Interviewer: The target is a DUF2255 family protein from Actinomycetes.

Target sequence: MSGWTEEQLDGIGGTGEIRITSRGDDGELRRSRIIWVVREGDELYVRSVNGSGAAWYRGTRDHLAGHVSADGVEADVAFEDADDSLDDRIDAAYRAKYGAGSAAVDQITSPDARATTMRLVPDPA

Starting minibinder: SNNPFAGYNADRLDWALDDHSSNVFLLTGRAEKIEREAKENGGKMTPEERRVFVLRRQEKAKVTLLERIIEAQ

In silico complex, binder last:
């Protein structure tokens, strides 16, 4: 069982764009970024569309902790690298949510983006 | 010349490239949705929908400029 409630899965996973922020050394939230999100099963996944060099993605690497919000639903999270065996299922989730024929979907399902796949893990209540 | 990034240090340039590159990606997705829906509605778009394409072009120009500035460093 994942740590997400159904309300969080629907609210965060059901919106087209989410706001994501990483925590810095002082525990404070850094500058946020708007990104895509997909639900696969009872989990939520994100990717850096511009690869591992993107500033927001590099910000997650320091502490693997942050915050997500969408449509008034929000959570503190940990970031965990996803097993690459999930890549094809997560690609399919992007195609289903945002459109299989989309150039944007082609970009976020590229090898460089796939390599950055992280699972969002909600902090315990 | 009209350089909106004049005076940025290396960290600000890196952040700006990330921000505007992300905007290009998001606007690409929005533009594609608008195009699909427009095909179902006789090709009609609202002024707000047409603005998405203008904004995408503007953000792409900023990315190109930032890449040139960073390369010159």
């Amino acid at each position: 069982m994942s740590g997400w409630t159904e309300e969080q899965l629907d609210g965060i996973g059901g919106t087209g764009e989410i706001r994501i922020t990483s925590r810095g050394d002082d525990g404070e939230l850094r500058r946020s970024r708007i990104i895509w999100v997909v639900r696969e099963g009872d989990e939520l996944y994100v990717r850096s569309v511009n690869g591992s060099g993107a500033a927001w993605y590099r910000g997650t690497r320091d502490h693997l902790a942050g915050h997500v919000s969408a449509d008034g639903v929000e959570a503190d999270v940990a970031f965990e690298d996803a097993d690459d065996s999930l890549d094809d299922r997560i690609d399919a989730a992007y195609r289903a949510k945002y459109g299989a024929g989309s150039a944007a979907v082609d970009q976020i399902t590229s090898p460089d983006a796939r390599a950055t796949t992280m699972r969002l893990v909600p902090d315990p209540a | 010349s009209n350089n909106p990034f004049a005076g940025y240090n290396a960290d600000r340039l890196d952040w700006a490239l990330d921000d505007h590159s992300s905007n290009v990606f998001l606007l690409t997705g929005r533009a594609e949705k608008i195009e699909r829906e427009a095909k179902e509605n006789g090709g009609k778009m609202t002024p707000e929908e047409r603005r998405v394409f203008v904004l995408r072009r503007q953000e792409k120009a900023k990315v190109t400029l930032l890449e040139r500035i960073i390369e010159a460093q």

Designer: Every structure and binding effect here is a computer prediction, not a measurement.

Interviewer: What does E32→R do in the binder?

Designer: E32 hydrogen-bonds to target S102 and the backbone of A103 and A104. The mutant comes out far behind in the prediction, with no reliable placement on the target. Glutamate probably caps the start of a target helix, whose exposed backbone amides suit a negative charge.

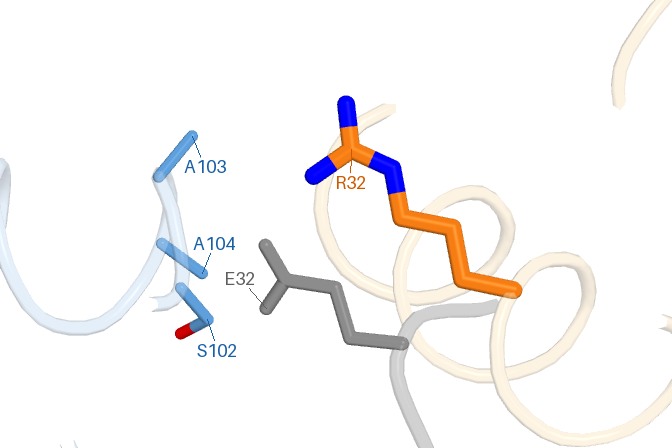
E32→R beside target S102, A103 and A104, with the old side chain gray, the new one orange and target residues blue. Only one of the repeated predictions is pictured each time, with dashes for its possible hydrogen bonds; the description keeps to bonds found in a majority of the models.

Interviewer: And R36→V?

Designer: Binder R36 only grazes target Y98, yet the substitution is predicted to be harmful. Valine makes no lasting contact, and the binder shifts, losing salt bridges to target R33 and R58. The local contacts don't explain that shift.

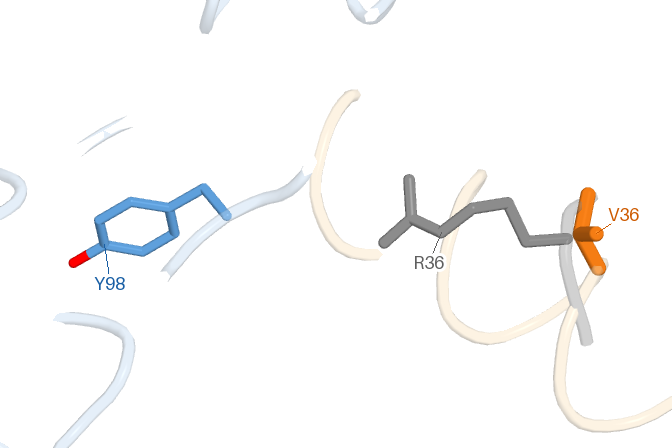
R36→V near target Y98.

Interviewer: What about F25→R + R30→K?

Designer: F25 nestles among target W36, V49, A104 and I108, while binder R30 forms a salt bridge with target E17. The pair is predicted to be strongly deleterious, leaving the docking uncertain. I suspect the charge in a hydrophobic pocket, though neither substitution is isolated.

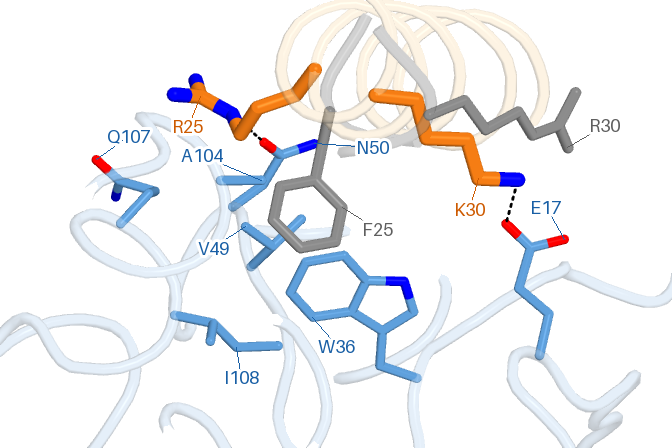
F25→R + R30→K with target E17, W36, V49, A104 and I108.

Interviewer: How does F25→D fare?

Designer: It replaces the same pocket-filling ring, and comes out far behind in the prediction, without a dependable binding mode. Burying a short, charged side chain there is probably costly.

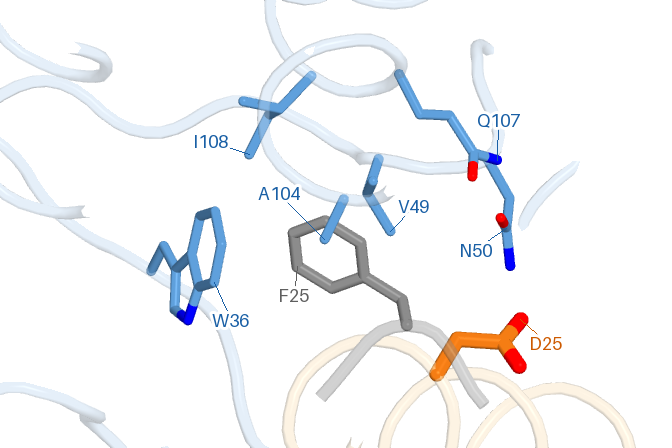
F25→D among target W36, V49, A104 and I108.

Interviewer: Next door, L26→P?

Designer: L26 rests against target E17 and I34. Proline is predicted to be very harmful, and no convincing complex emerges. It likely distorts the binder's first helix, besides removing leucine's packing.

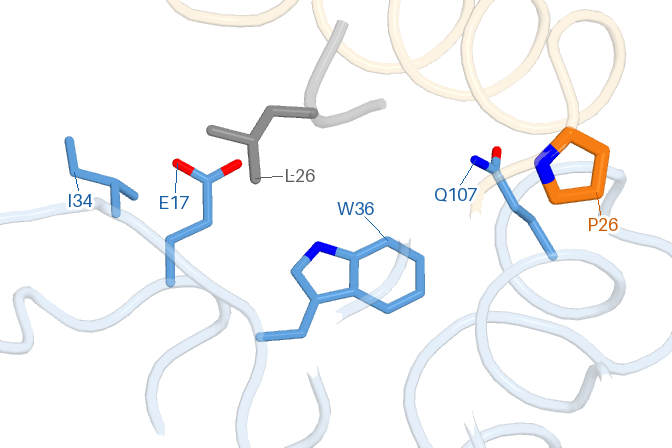
L26→P laid onto the earlier design's pose, near target E17, I34, W36 and Q107.

Interviewer: What happens with F25→L + T28→W?

Designer: F25 fills the pocket, and T28 just brushes target A104. This mutant comes out behind in the prediction. Leucine keeps target W36 and V49 but loses A104 and I108, while tryptophan lies along target S102 to A104. Binder E32 loses its hydrogen bond to target S102. An underfilled pocket or crowding near the helix cap could be responsible.

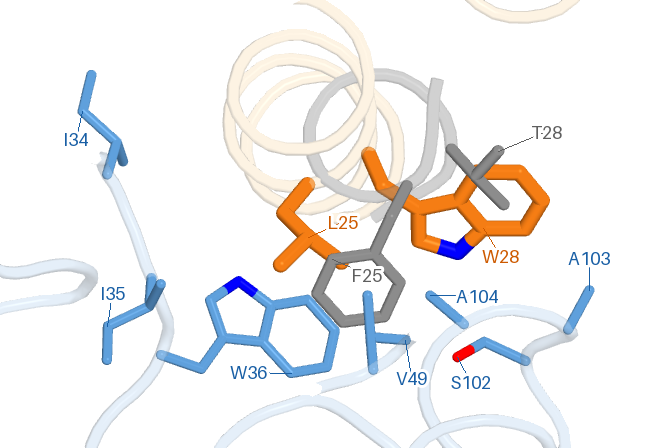
F25→L + T28→W with target W36, V49, S102, A103 and A104.

Interviewer: And D18→V + T28→I?

Designer: D18 pairs with target R33 and hydrogen-bonds to the backbone of A55 and W56; T28 skims target A104. The combination is predicted to be highly deleterious, with no trustworthy placement. Valine cannot make aspartate's polar bonds, a plausible cause, although isoleucine may contribute.

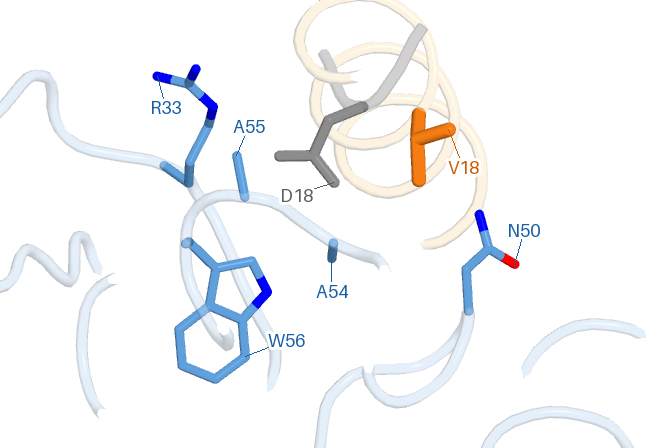
D18→V near target R33, A55 and W56.

Interviewer: What does L26→K give?

Designer: Swapping out the leucine against target E17 and I34 puts the design far behind in the prediction, its docking unresolved. Despite the nearby glutamate, this spot seems to prefer nonpolar packing.

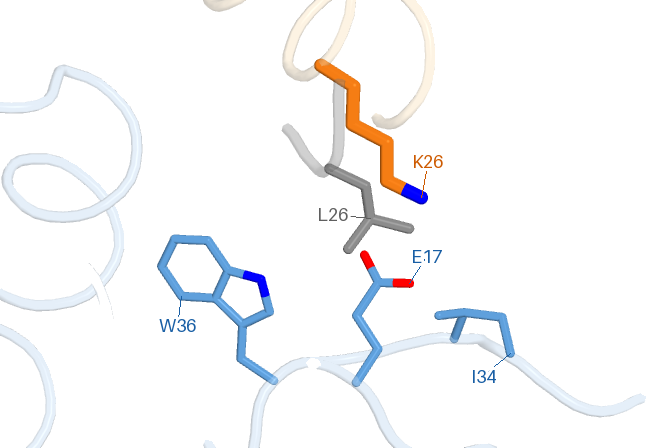
L26→K beside target E17, I34 and W36.

Interviewer: How about K60→I?

Designer: K60, in the binder's second helix, has no persistent target contact. The substitution is predicted to be beneficial and joins the running best. Isoleucine makes no such contact either, so the interface offers no explanation.

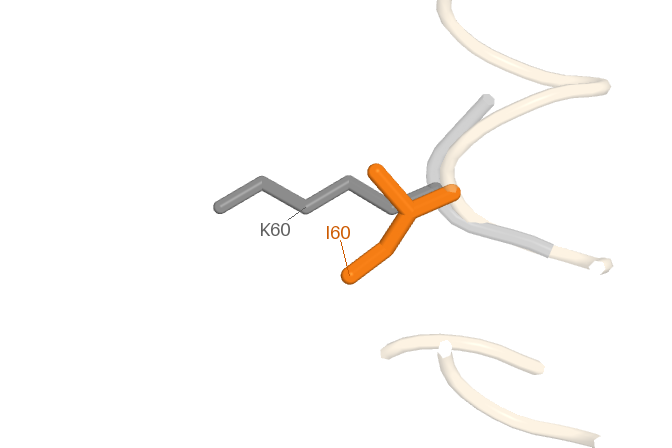
K60→I, with no target residue close enough to draw.

Interviewer: On that background, F25→W + L26→I?

Designer: F25 occupies the pocket and L26 touches target E17 and I34. Together the substitutions are predicted to be neutral, and aren't kept. Tryptophan meets target V49, A104 and Q107 and hydrogen-bonds to N50, while isoleucine contacts target I34 and I35. An aromatic ring and a similarly sized aliphatic neighbor apparently preserve enough packing.

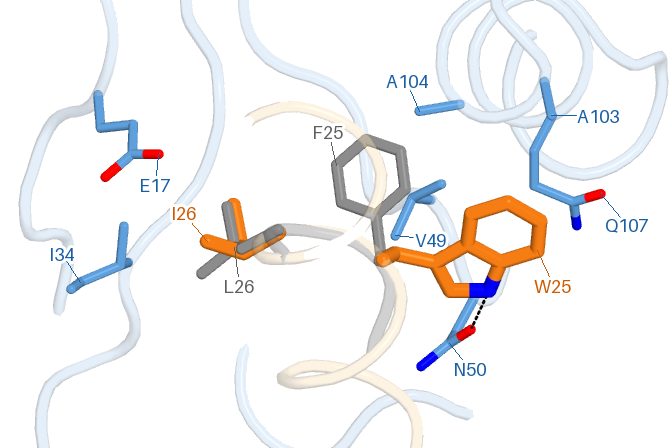
F25→W + L26→I with target I34, V49, N50, A104 and Q107.

Interviewer: And F25→W + E32→T?

Designer: These replace the pocket ring and the glutamate bonded to target S102, A103 and A104. The mutant comes out far behind in the prediction and cannot be placed reliably. Since tryptophan is tolerated alongside L26→I, suspicion falls on threonine, probably too short to cap the target helix.

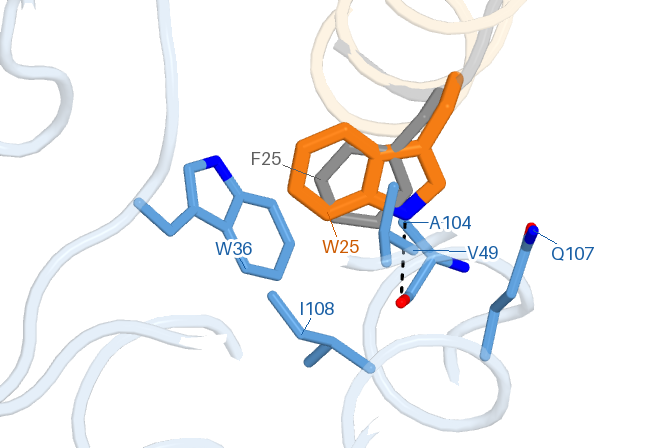
F25→W among target W36, V49, A104, Q107 and I108.

Interviewer: What about S22→N + E48→A?

Designer: S22 lightly touches target R33, I34 and N50, whereas E48, in the second helix, has no stable target partner. The pair is predicted to be strongly beneficial, and both enter the running best. N22 leans on target R33 and hydrogen-bonds to the I34 backbone, and binder D18 gains hydrogen bonds to target N50. Asparagine's longer reach to the target strand may explain the gain, but its share can't be separated from alanine's.

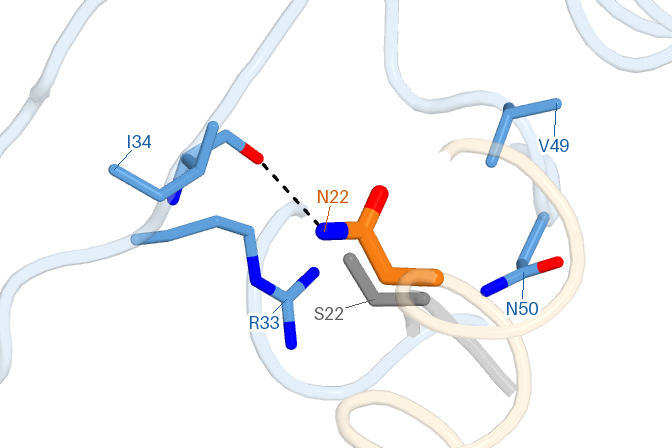
S22→N beside target R33, I34, V49 and N50.

Interviewer: From there, R12→Q?

Designer: R12 makes no sustained contact with the target. Glutamine is predicted to be harmless, but isn't retained. It finds no partner either, which probably explains the indifference.

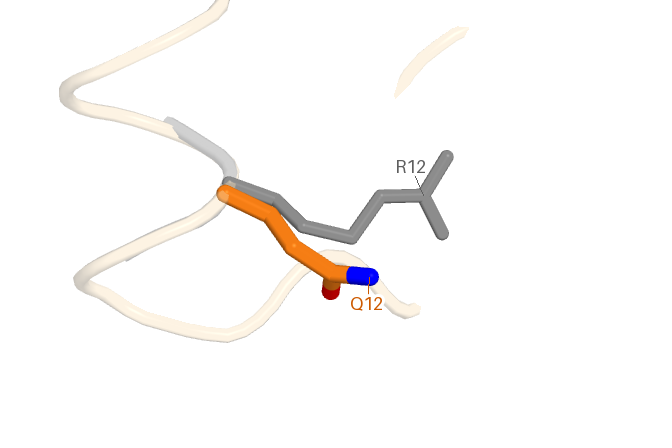
R12→Q, with no target residue within drawing range.

Interviewer: How does D18→N + N22→Q do?

Designer: D18 bonds to target R33, N50, A55 and W56, and N22 engages target R33 and I34. The mutant comes out about level in the prediction, so the running best stands. N18 keeps only its packing against target A54, while Q22 touches target R33 and bonds through its own backbone to N50. New hydrogen bonds from binder D19 and N23 to target R33 may compensate.

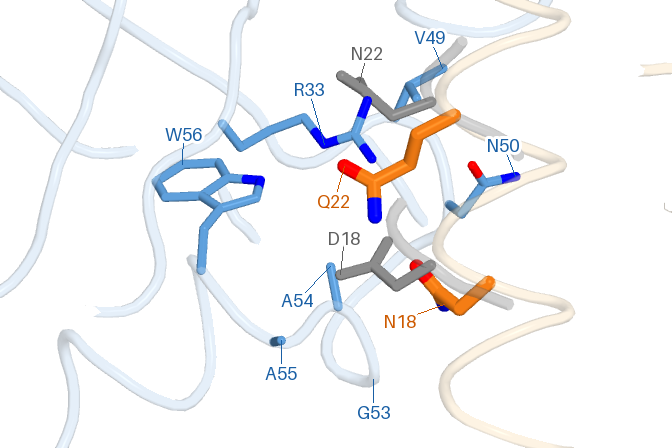
D18→N + N22→Q with target R33, N50, A54, A55 and W56.

Interviewer: And D11→V?

Designer: D11 has no regular contact with the target. The substitution is predicted to be deleterious. Valine adds no contact, and the binder loses W15's packing against target W56 and D18's bonds to target N50. Valine's modest helix propensity might unsettle this stretch.

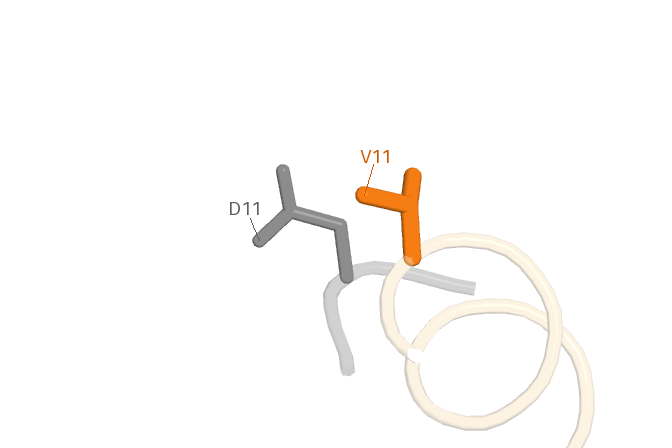
D11→V, with no target residue near enough to show.

Interviewer: What does L26→F do?

Designer: L26 still sits against target E17 and I34. Phenylalanine is predicted to be very harmful, even though it keeps both and adds target I35 and W36. Binder T28 loses its packing against target A104, and binder D18 its backbone bond to target N50, so the bulkier ring may push the helix out of position.

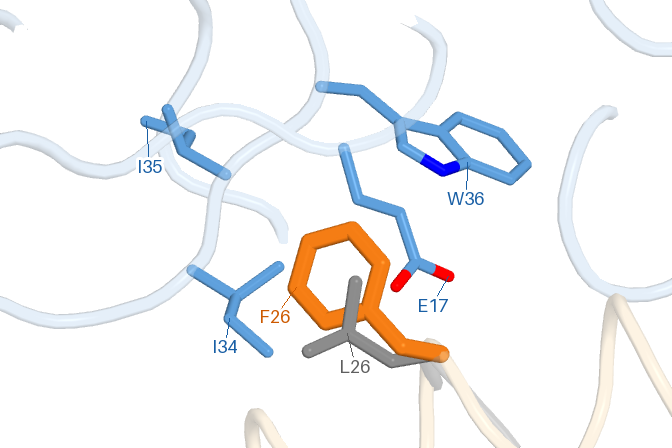
L26→F beside target E17, I34, I35 and W36.

Interviewer: How about W15→E?

Designer: W15 lies against target R31, A55 and W56. Glutamate is predicted to be neutral and isn't adopted. It retains only target A55, while binder D18 gains a backbone hydrogen bond to target R33. The large ring seems dispensable.

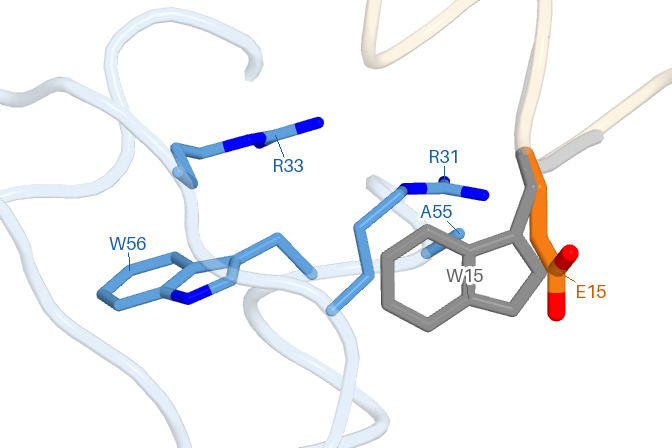
W15→E near target R31, R33, A55 and W56.

Interviewer: Which design is best overall?

Designer: The one carrying S22→N + E48→A + K60→I, which comes out far ahead of the start in the prediction, with a confidently modelled interface.

Its sequence: SNNPFAGYNADRLDWALDDHSNNVFLLTGRAEKIEREAKENGGKMTPAERRVFVLRRQEIAKVTLLERIIEAQ

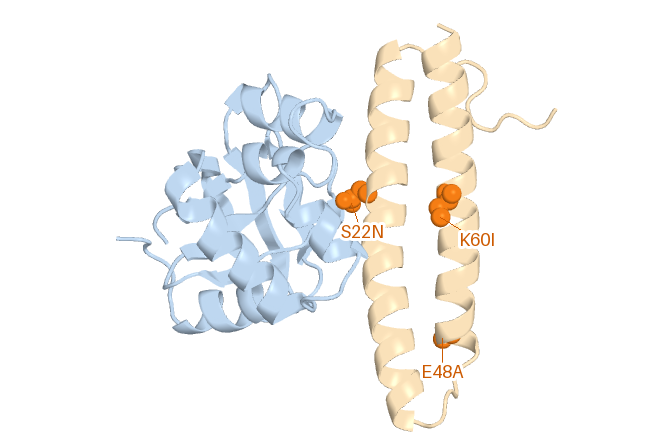
The final complex, target pale blue and binder pale orange, with side chains that differ from the start as orange spheres.

Interviewer: So what does this target want from a binder?

Designer: The predictions favor one helix presenting a hydrophobic center between polar anchors. Binder position 25 suits an aromatic ring in the pocket around target W36, V49 and A104. Position 26 suits a medium aliphatic side chain against target I34.

On one side, binder E32 caps the target helix at A103 and A104. On the other, binder N22 bonds to the target I34 backbone and binder D18 engages target R33, N50, A55 and W56, although glutamine at 22 with asparagine at 18 is tolerated. Salt bridges line the interface, joining binder D14, D19 and R30 to target R58, R31/R33 and E17, respectively.

The predictions argue against charge at 25, against proline, lysine or phenylalanine at 26, and against reversing the charge at 32. They also disfavor valine at binder positions 11 and 36, even though the original residues there hardly meet the target.